User: The target is a bacterial methylated-DNA--protein-cysteine methyltransferase, a DNA repair protein. Where does this 86-residue minibinder sit on it?

Target: MKTKLHQWKFHSVVGPIYLVVSEKGLRGAFWKKQDIPYANDLSEHPLLKKTIEELSEYLEGKRKTFSIELDLQGSAFQKSVWSALLKIPYGETCTYSDIARKIKNVKAVRAVGAANGKNPISIIIPCHRVIGSNGKLTGYAGGLKVKEKLLTLEKELL

Starting binder: MALSEEERRREAREVAAIYREVEREARRQVGDDPEVRDALEFMRSEAFGVLEEEDADRSQAEAVKADARRGLAEILEFYETVVKKQ

A model of the two together, with the target as the first chain:
């Protein structure tokens, strides 16, 4: 009945990333420890191993897209927003209004902003690519310094 | 003209009061819907972010206060057209 979840602390150049997996896929990539048991050994979790490899390649500038199967949990609206985020190309940015138009709900800009901030899988779902209409970086769960580093990485390798 | 730190704090208190009213009205109309709650929290966080900037001015302070009421109307329409259809 209950989905078994395991987390792994991935030490990265942008700080610790807490990866959460289920038997269905990657459920989370968080900037803070979760109340979930740690996996004991990566060899028992091929998805964690693959996720770490792809994240490492991305942070080294060697990967622009991910091939990780996701186990998204959220409302239908949240999932529509996160799916639209996944379509933002590497090295590009857009606004909350752009996302609202992409999901064909132009009056949902504020709800889009909320869903963007609730993104459960940082980096792989690229919420860091959404910026404010004034060009300023808005809040980011990993902090504005992390968001800036990710955007800079993507611009320098275009 | 940039607001002083004291003026920014005073404006922040006014924004907080407006959001208490807006959140109360949202609860009255649609209850404790989590999508509406999350959208209002996002709006409030953005408004305080504007007022925390050292270069925040009177025009920006008035804009974030006016946006709170317009934002409520948009969020309630989002509730009617999106959330109720789920």
């Amino acid at each position: 009945m209950k989905t078994k979840l395991h987390q792994w602390k991935f030490h990265s150049v942008v700080g610790p990333i807490y990866l959460v997996v289920s038997e269905k896929g990657l459920r989370g990539a968080f900037w803070k420890k979760q109340d979930i048991p740690y996996a004991n050994d990566l060899s028992e979790h091929p998805l964690l191993k693959k996720t770490i490899e792809e994240l490492s390649e991305y942070l080294e500038g060697k990967r622009k897209t991910f091939s990780i199967e996701l186990d998204l949990q959220g409302s239908a609206f949240q999932k529509s927003v996160w799916s639209a985020l996944l379509k933002i190309p590497y090295g590009e940015t857009c606004t909350y209004s752009d996302i609202a138009r992409k999901i064909k709900n132009v009056k949902a800009v504020r709800a889009v902003g909320a869903a963007n901030g609730k993104n459960p899988i940082s980096i792989i779902i690229p919420c860091h690519r959404v910026i404010g209409s004034n060009g300023k970086l808005t809040g980011y769960a990993g902090g504005l310094k992390v968001k800036e580093k990710l955007l800079t990485l993507e611009k320098e390798l275009l | 003209m940039a607001l002083s730190e004291e003026e920014r704090r005073r404006e922040a208190r006014e924004v907080a009061a407006i959001y208490r009213e807006v959140e109360r009205e949202a609860r009255r109309q649609v209850g404790d819907d989590p999508e509406v709650r999350d959208a209002l929290e996002f709006m409030r966080s953005e408004a305080f972010g504007v007022l925390e900037e050292e270069d925040a001015d009177r025009s920006q302070a008035e804009a974030v206060k006016a946006d709170a009421r317009r934002g409520l109307a948009e969020i309630l329409e989002f509730y009617e057209t999106v959330v109720k259809k789920q």

Advisor: The binder's second and third helices cover a mostly helical site including target F77, Y96, R110, A111, G113, A114 and K118, with S75, N105 and K107 in loops. Structures and outcomes here are computed, not measured, with each effect coming from a comparison of predicted interfaces. A candidate replaces the working design only if it improves on it.

User: Up, down or flat: predicted binding after M to F at position 43 with F to Y at 78?

Advisor: Far down. In the third helix, binder F78 nestles against target F77, A108 and A111, while M43, in the second, leans on target R110. The candidate has no reliable placement, and neither substitution can be blamed alone.

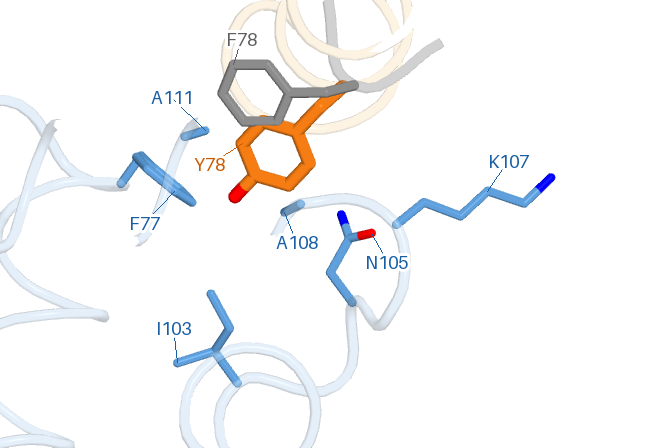
F to Y at 78 near target F77, A108 and A111, with the old side chain gray, the new orange and target residues blue. Dashes in these pictures mark polar contacts in a single prediction; only those that persist from model to model count as bonds in the text.

User: Would F to Y at position 42 be expected to raise or lower binding?

Advisor: Neither, most likely. This second-helix ring keeps target G113 and A114 but loses Y96 and R110, and binder E46 leaves target T138. The lost contacts don't explain the level result.

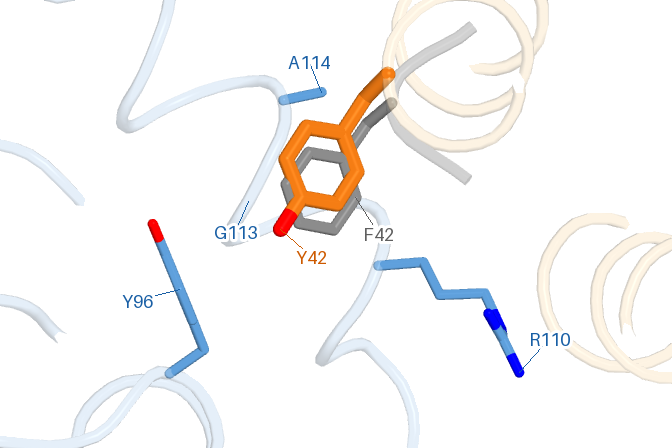
F to Y at 42 beside target Y96, R110, G113 and A114.

User: Hypothetically, would V to H at position 82 make binding worse or better?

Advisor: Worse, by prediction. Late in the third helix, valine grazes target F77 and N105. Histidine hydrogen-bonds to N105, but that apparently fails to repay putting a polar group near F77.

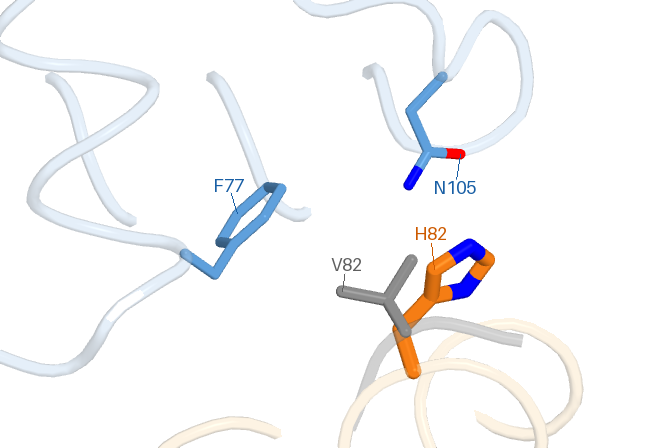
V to H at 82 beside target F77 and N105.

User: Is the candidate with V to N at position 82 a stronger binder than the working design?

Advisor: No, it is predicted to be weaker. Asparagine gives up valine's light touch and finds no lasting partner. With both polar replacements losing, this spot seems to prefer a nonpolar side chain.

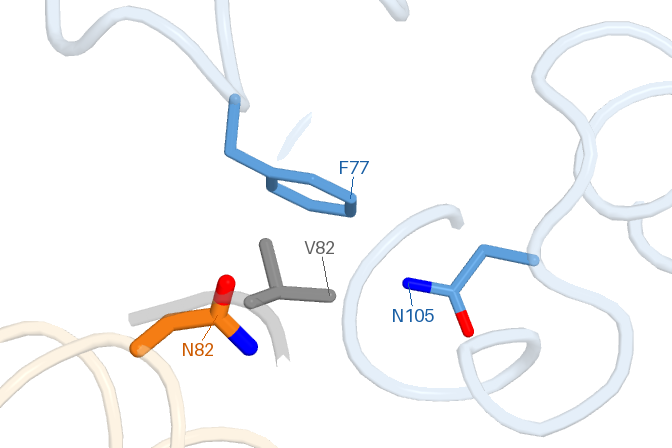
V to N at 82 beside target F77 and N105.

User: Up, down or flat: predicted binding after E to H at position 35?

Advisor: Up, and H35 enters the working design. Both side chains hydrogen-bond from the second helix to target S75, so the contacts don't account for the gain.

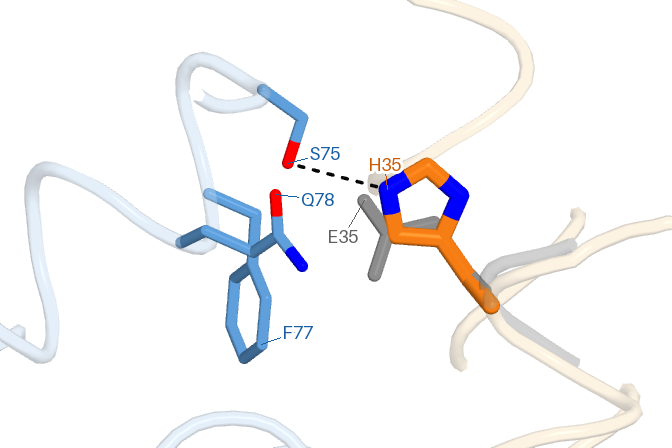
E to H at 35 near target S75, F77 and Q78.

User: Would F to I at position 42 with V to I at 82 be expected to raise or lower binding?

Advisor: Lower it greatly, most likely. No trustworthy complex emerges. Isoleucine may be a poor stand-in for a flat ring lying across target G113 and A114, but the effect of position 82 cannot be separated out.

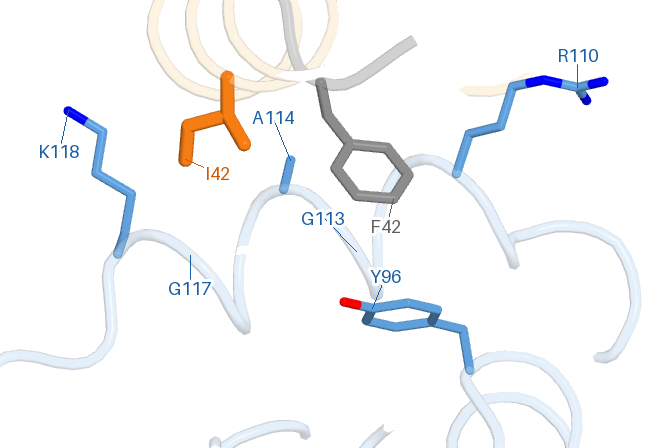
F to I at 42 near target Y96, R110, G113 and A114.

User: Hypothetically, would A to L at position 39 make binding worse or better?

Advisor: Better, by prediction, so L39 is kept. Alanine only brushes target R110, A111 and A114, whereas leucine reaches from the second helix to rest against R110 and A111, plausibly filling spare room. Binder E46 trades target T138 for a salt bridge with R110, and binder H35 and Q86 settle against target S75 and A76, respectively. Binder I75 lets go of target R110, and binder F78 of target A108.

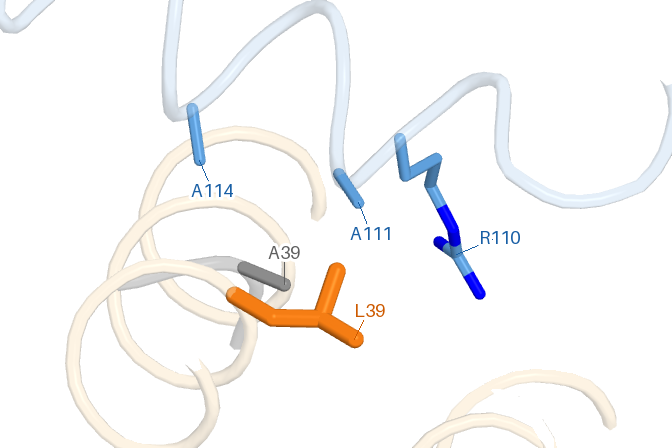
A to L at 39 beside target R110, A111 and A114.

User: Is the candidate with F to I at position 78 a stronger binder?

Advisor: No, it is predicted to be far weaker. Isoleucine keeps target A111 but loses target F77, and binder L39 slips off A111. The aromatic ring probably both meets F77 and supports the neighboring packing.

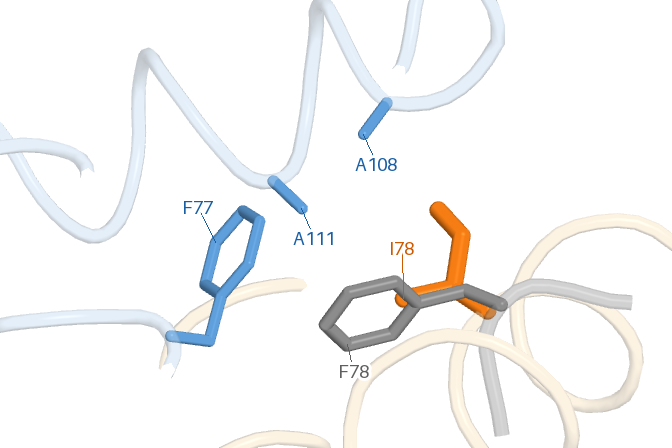
F to I at 78 near target F77, A108 and A111.

User: Up, down or flat: predicted binding after L to P at position 39?

Advisor: Far down. Proline still meets target R110 and A111 and adds A114, but binder H35 loses target S75, and binder E46 loses its salt bridge to R110. Lacking a backbone NH, proline may distort the helix carrying them.

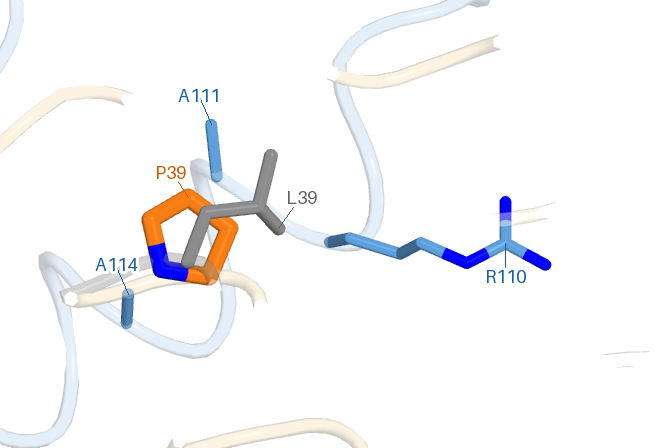
L to P at 39 beside target R110, A111 and A114.

User: Would D to F at position 38 with E to D at 77 be expected to raise or lower binding?

Advisor: Lower it sharply, most likely. Binder D38 forms a salt bridge with target K118, and binder E77 with target K107. Removing one charge and shortening the other side chain could break both, but the candidate cannot be placed reliably, and either substitution could be responsible.

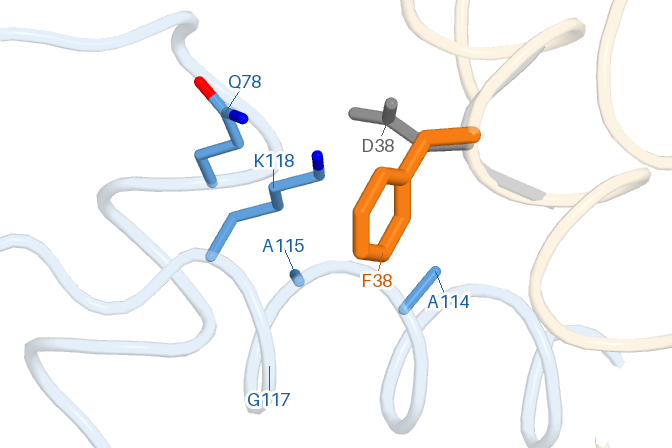
D to F at 38, laid onto the earlier design's pose, near target A114 and K118.

User: Hypothetically, would S to V at position 45 make binding worse or better?

Advisor: Neither, by prediction. Serine and valine alike make no persistent target contact from this second-helix position, so S45 stays.

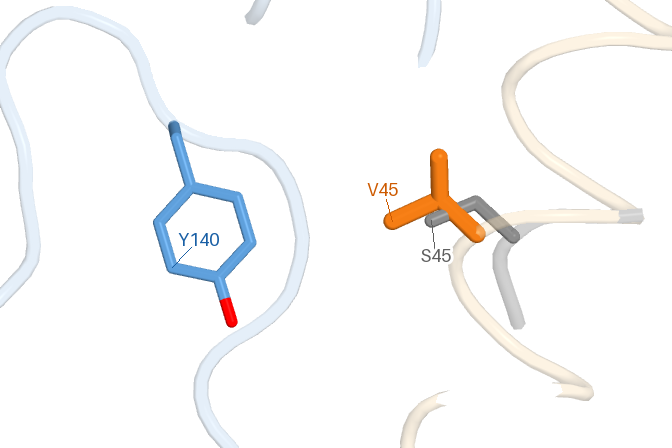
S to V at 45 with target Y140.

User: Is the candidate with F to V at position 78 a stronger binder?

Advisor: No, it is predicted to be weaker, though less severely than with isoleucine. Valine also keeps target A111 and loses target F77. Binder L39 leaves A111, and binder D38 loses its salt bridge to target K118. Binder H35 now touches target F77, perhaps softening the loss.

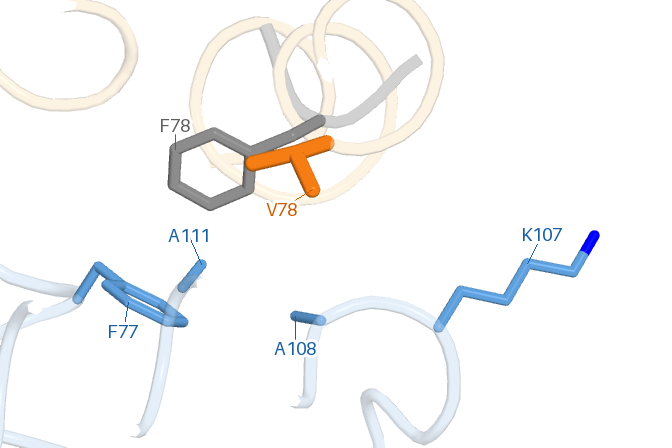
F to V at 78 near target F77, K107, A108 and A111.

User: Up, down or flat: predicted binding after V to I at position 83?

Advisor: Flat, so V83 stays. Valine, near the third helix's end, has no regular partner, and isoleucine just skims target F77. Binder F78 gains target A108 and binder V82 gains target N105, apparently to little effect.

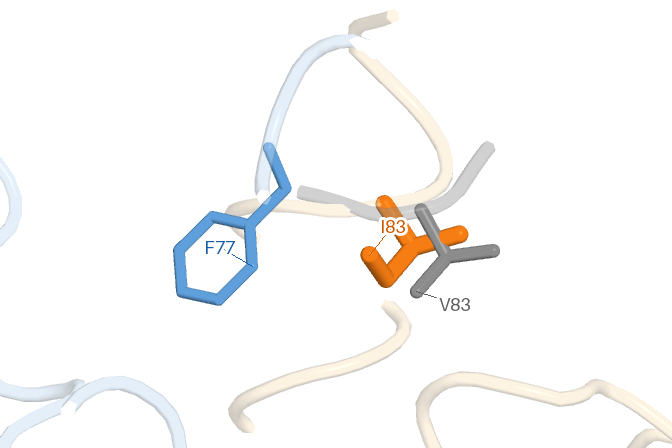
V to I at 83 near target F77.

User: Would A to E at position 17 with H to L at 35 be expected to raise or lower binding?

Advisor: Raise it, most likely, and both are carried forward. Leucine exchanges the hydrogen bond to target S75 for packing across target S75, F77 and Q78, while binder Q86 gains hydrogen bonds to the backbone of target A76 and F77. Position 17, in the first helix, has no steady contact before or after. Even so, neither substitution can take the credit alone.

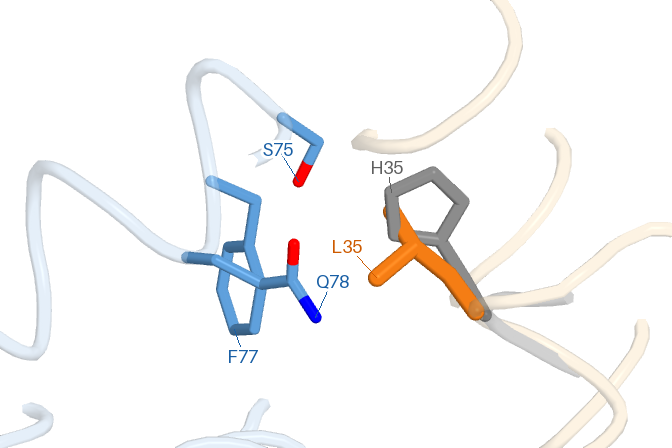
H to L at 35 beside target S75, F77 and Q78.

User: Hypothetically, would L to E at position 35 make binding worse or better?

Advisor: Neither, by prediction, so L35 stays. Glutamate restores the hydrogen bond to target S75 in place of leucine's packing, and binder E41 loses a salt bridge to target K118. Leucine therefore seems dispensable in this setting.

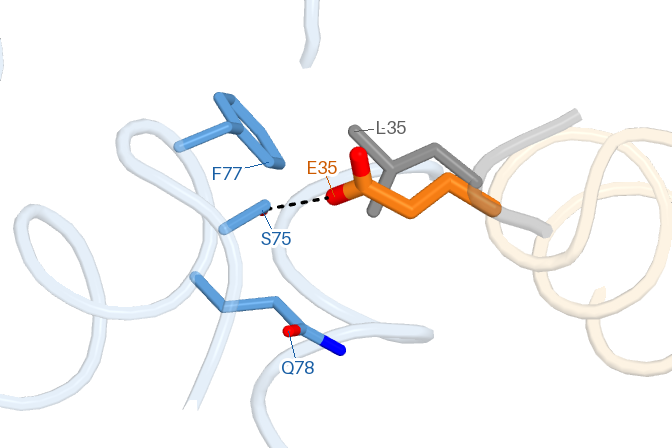
L to E at 35 beside target S75, F77 and Q78.

User: Which design comes out best overall?

Advisor: The one with E17, L35 and L39, which has a confidently modelled interface and is predicted to bind far better than the start.

Best design: MALSEEERRREAREVAEIYREVEREARRQVGDDPLVRDLLEFMRSEAFGVLEEEDADRSQAEAVKADARRGLAEILEFYETVVKKQ

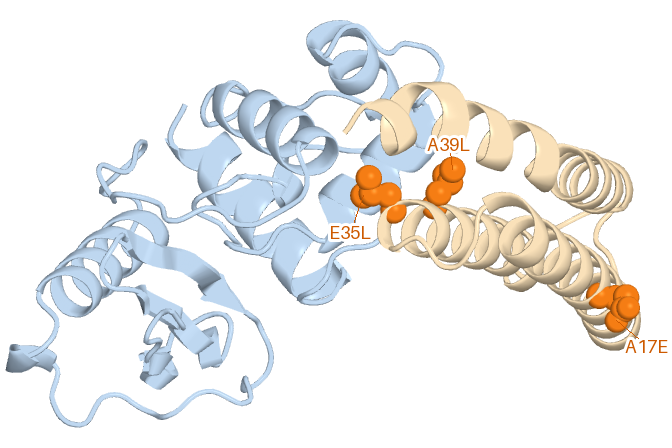
The whole final complex, with the target pale blue, the binder pale orange and side chains that differ from the start as orange spheres.

User: What does this target want from a binder?

Advisor: The predictions favor a nonpolar center: phenylalanine at 78 against target F77 and A111, leucine at 39 against target R110 and A111, and an aromatic ring at 42 over target G113 and A114. Around it, the best model pairs acids with the target's basic residues: binder E46, D67 and E74 with R110, D38 and E41 with K118, and E77 with K107, though none is tested alone. Position 35 accommodates packing or hydrogen bonding at target S75, and valine suits 82. The predictions argue against proline at 39, isoleucine or valine at 78, and histidine or asparagine at 82.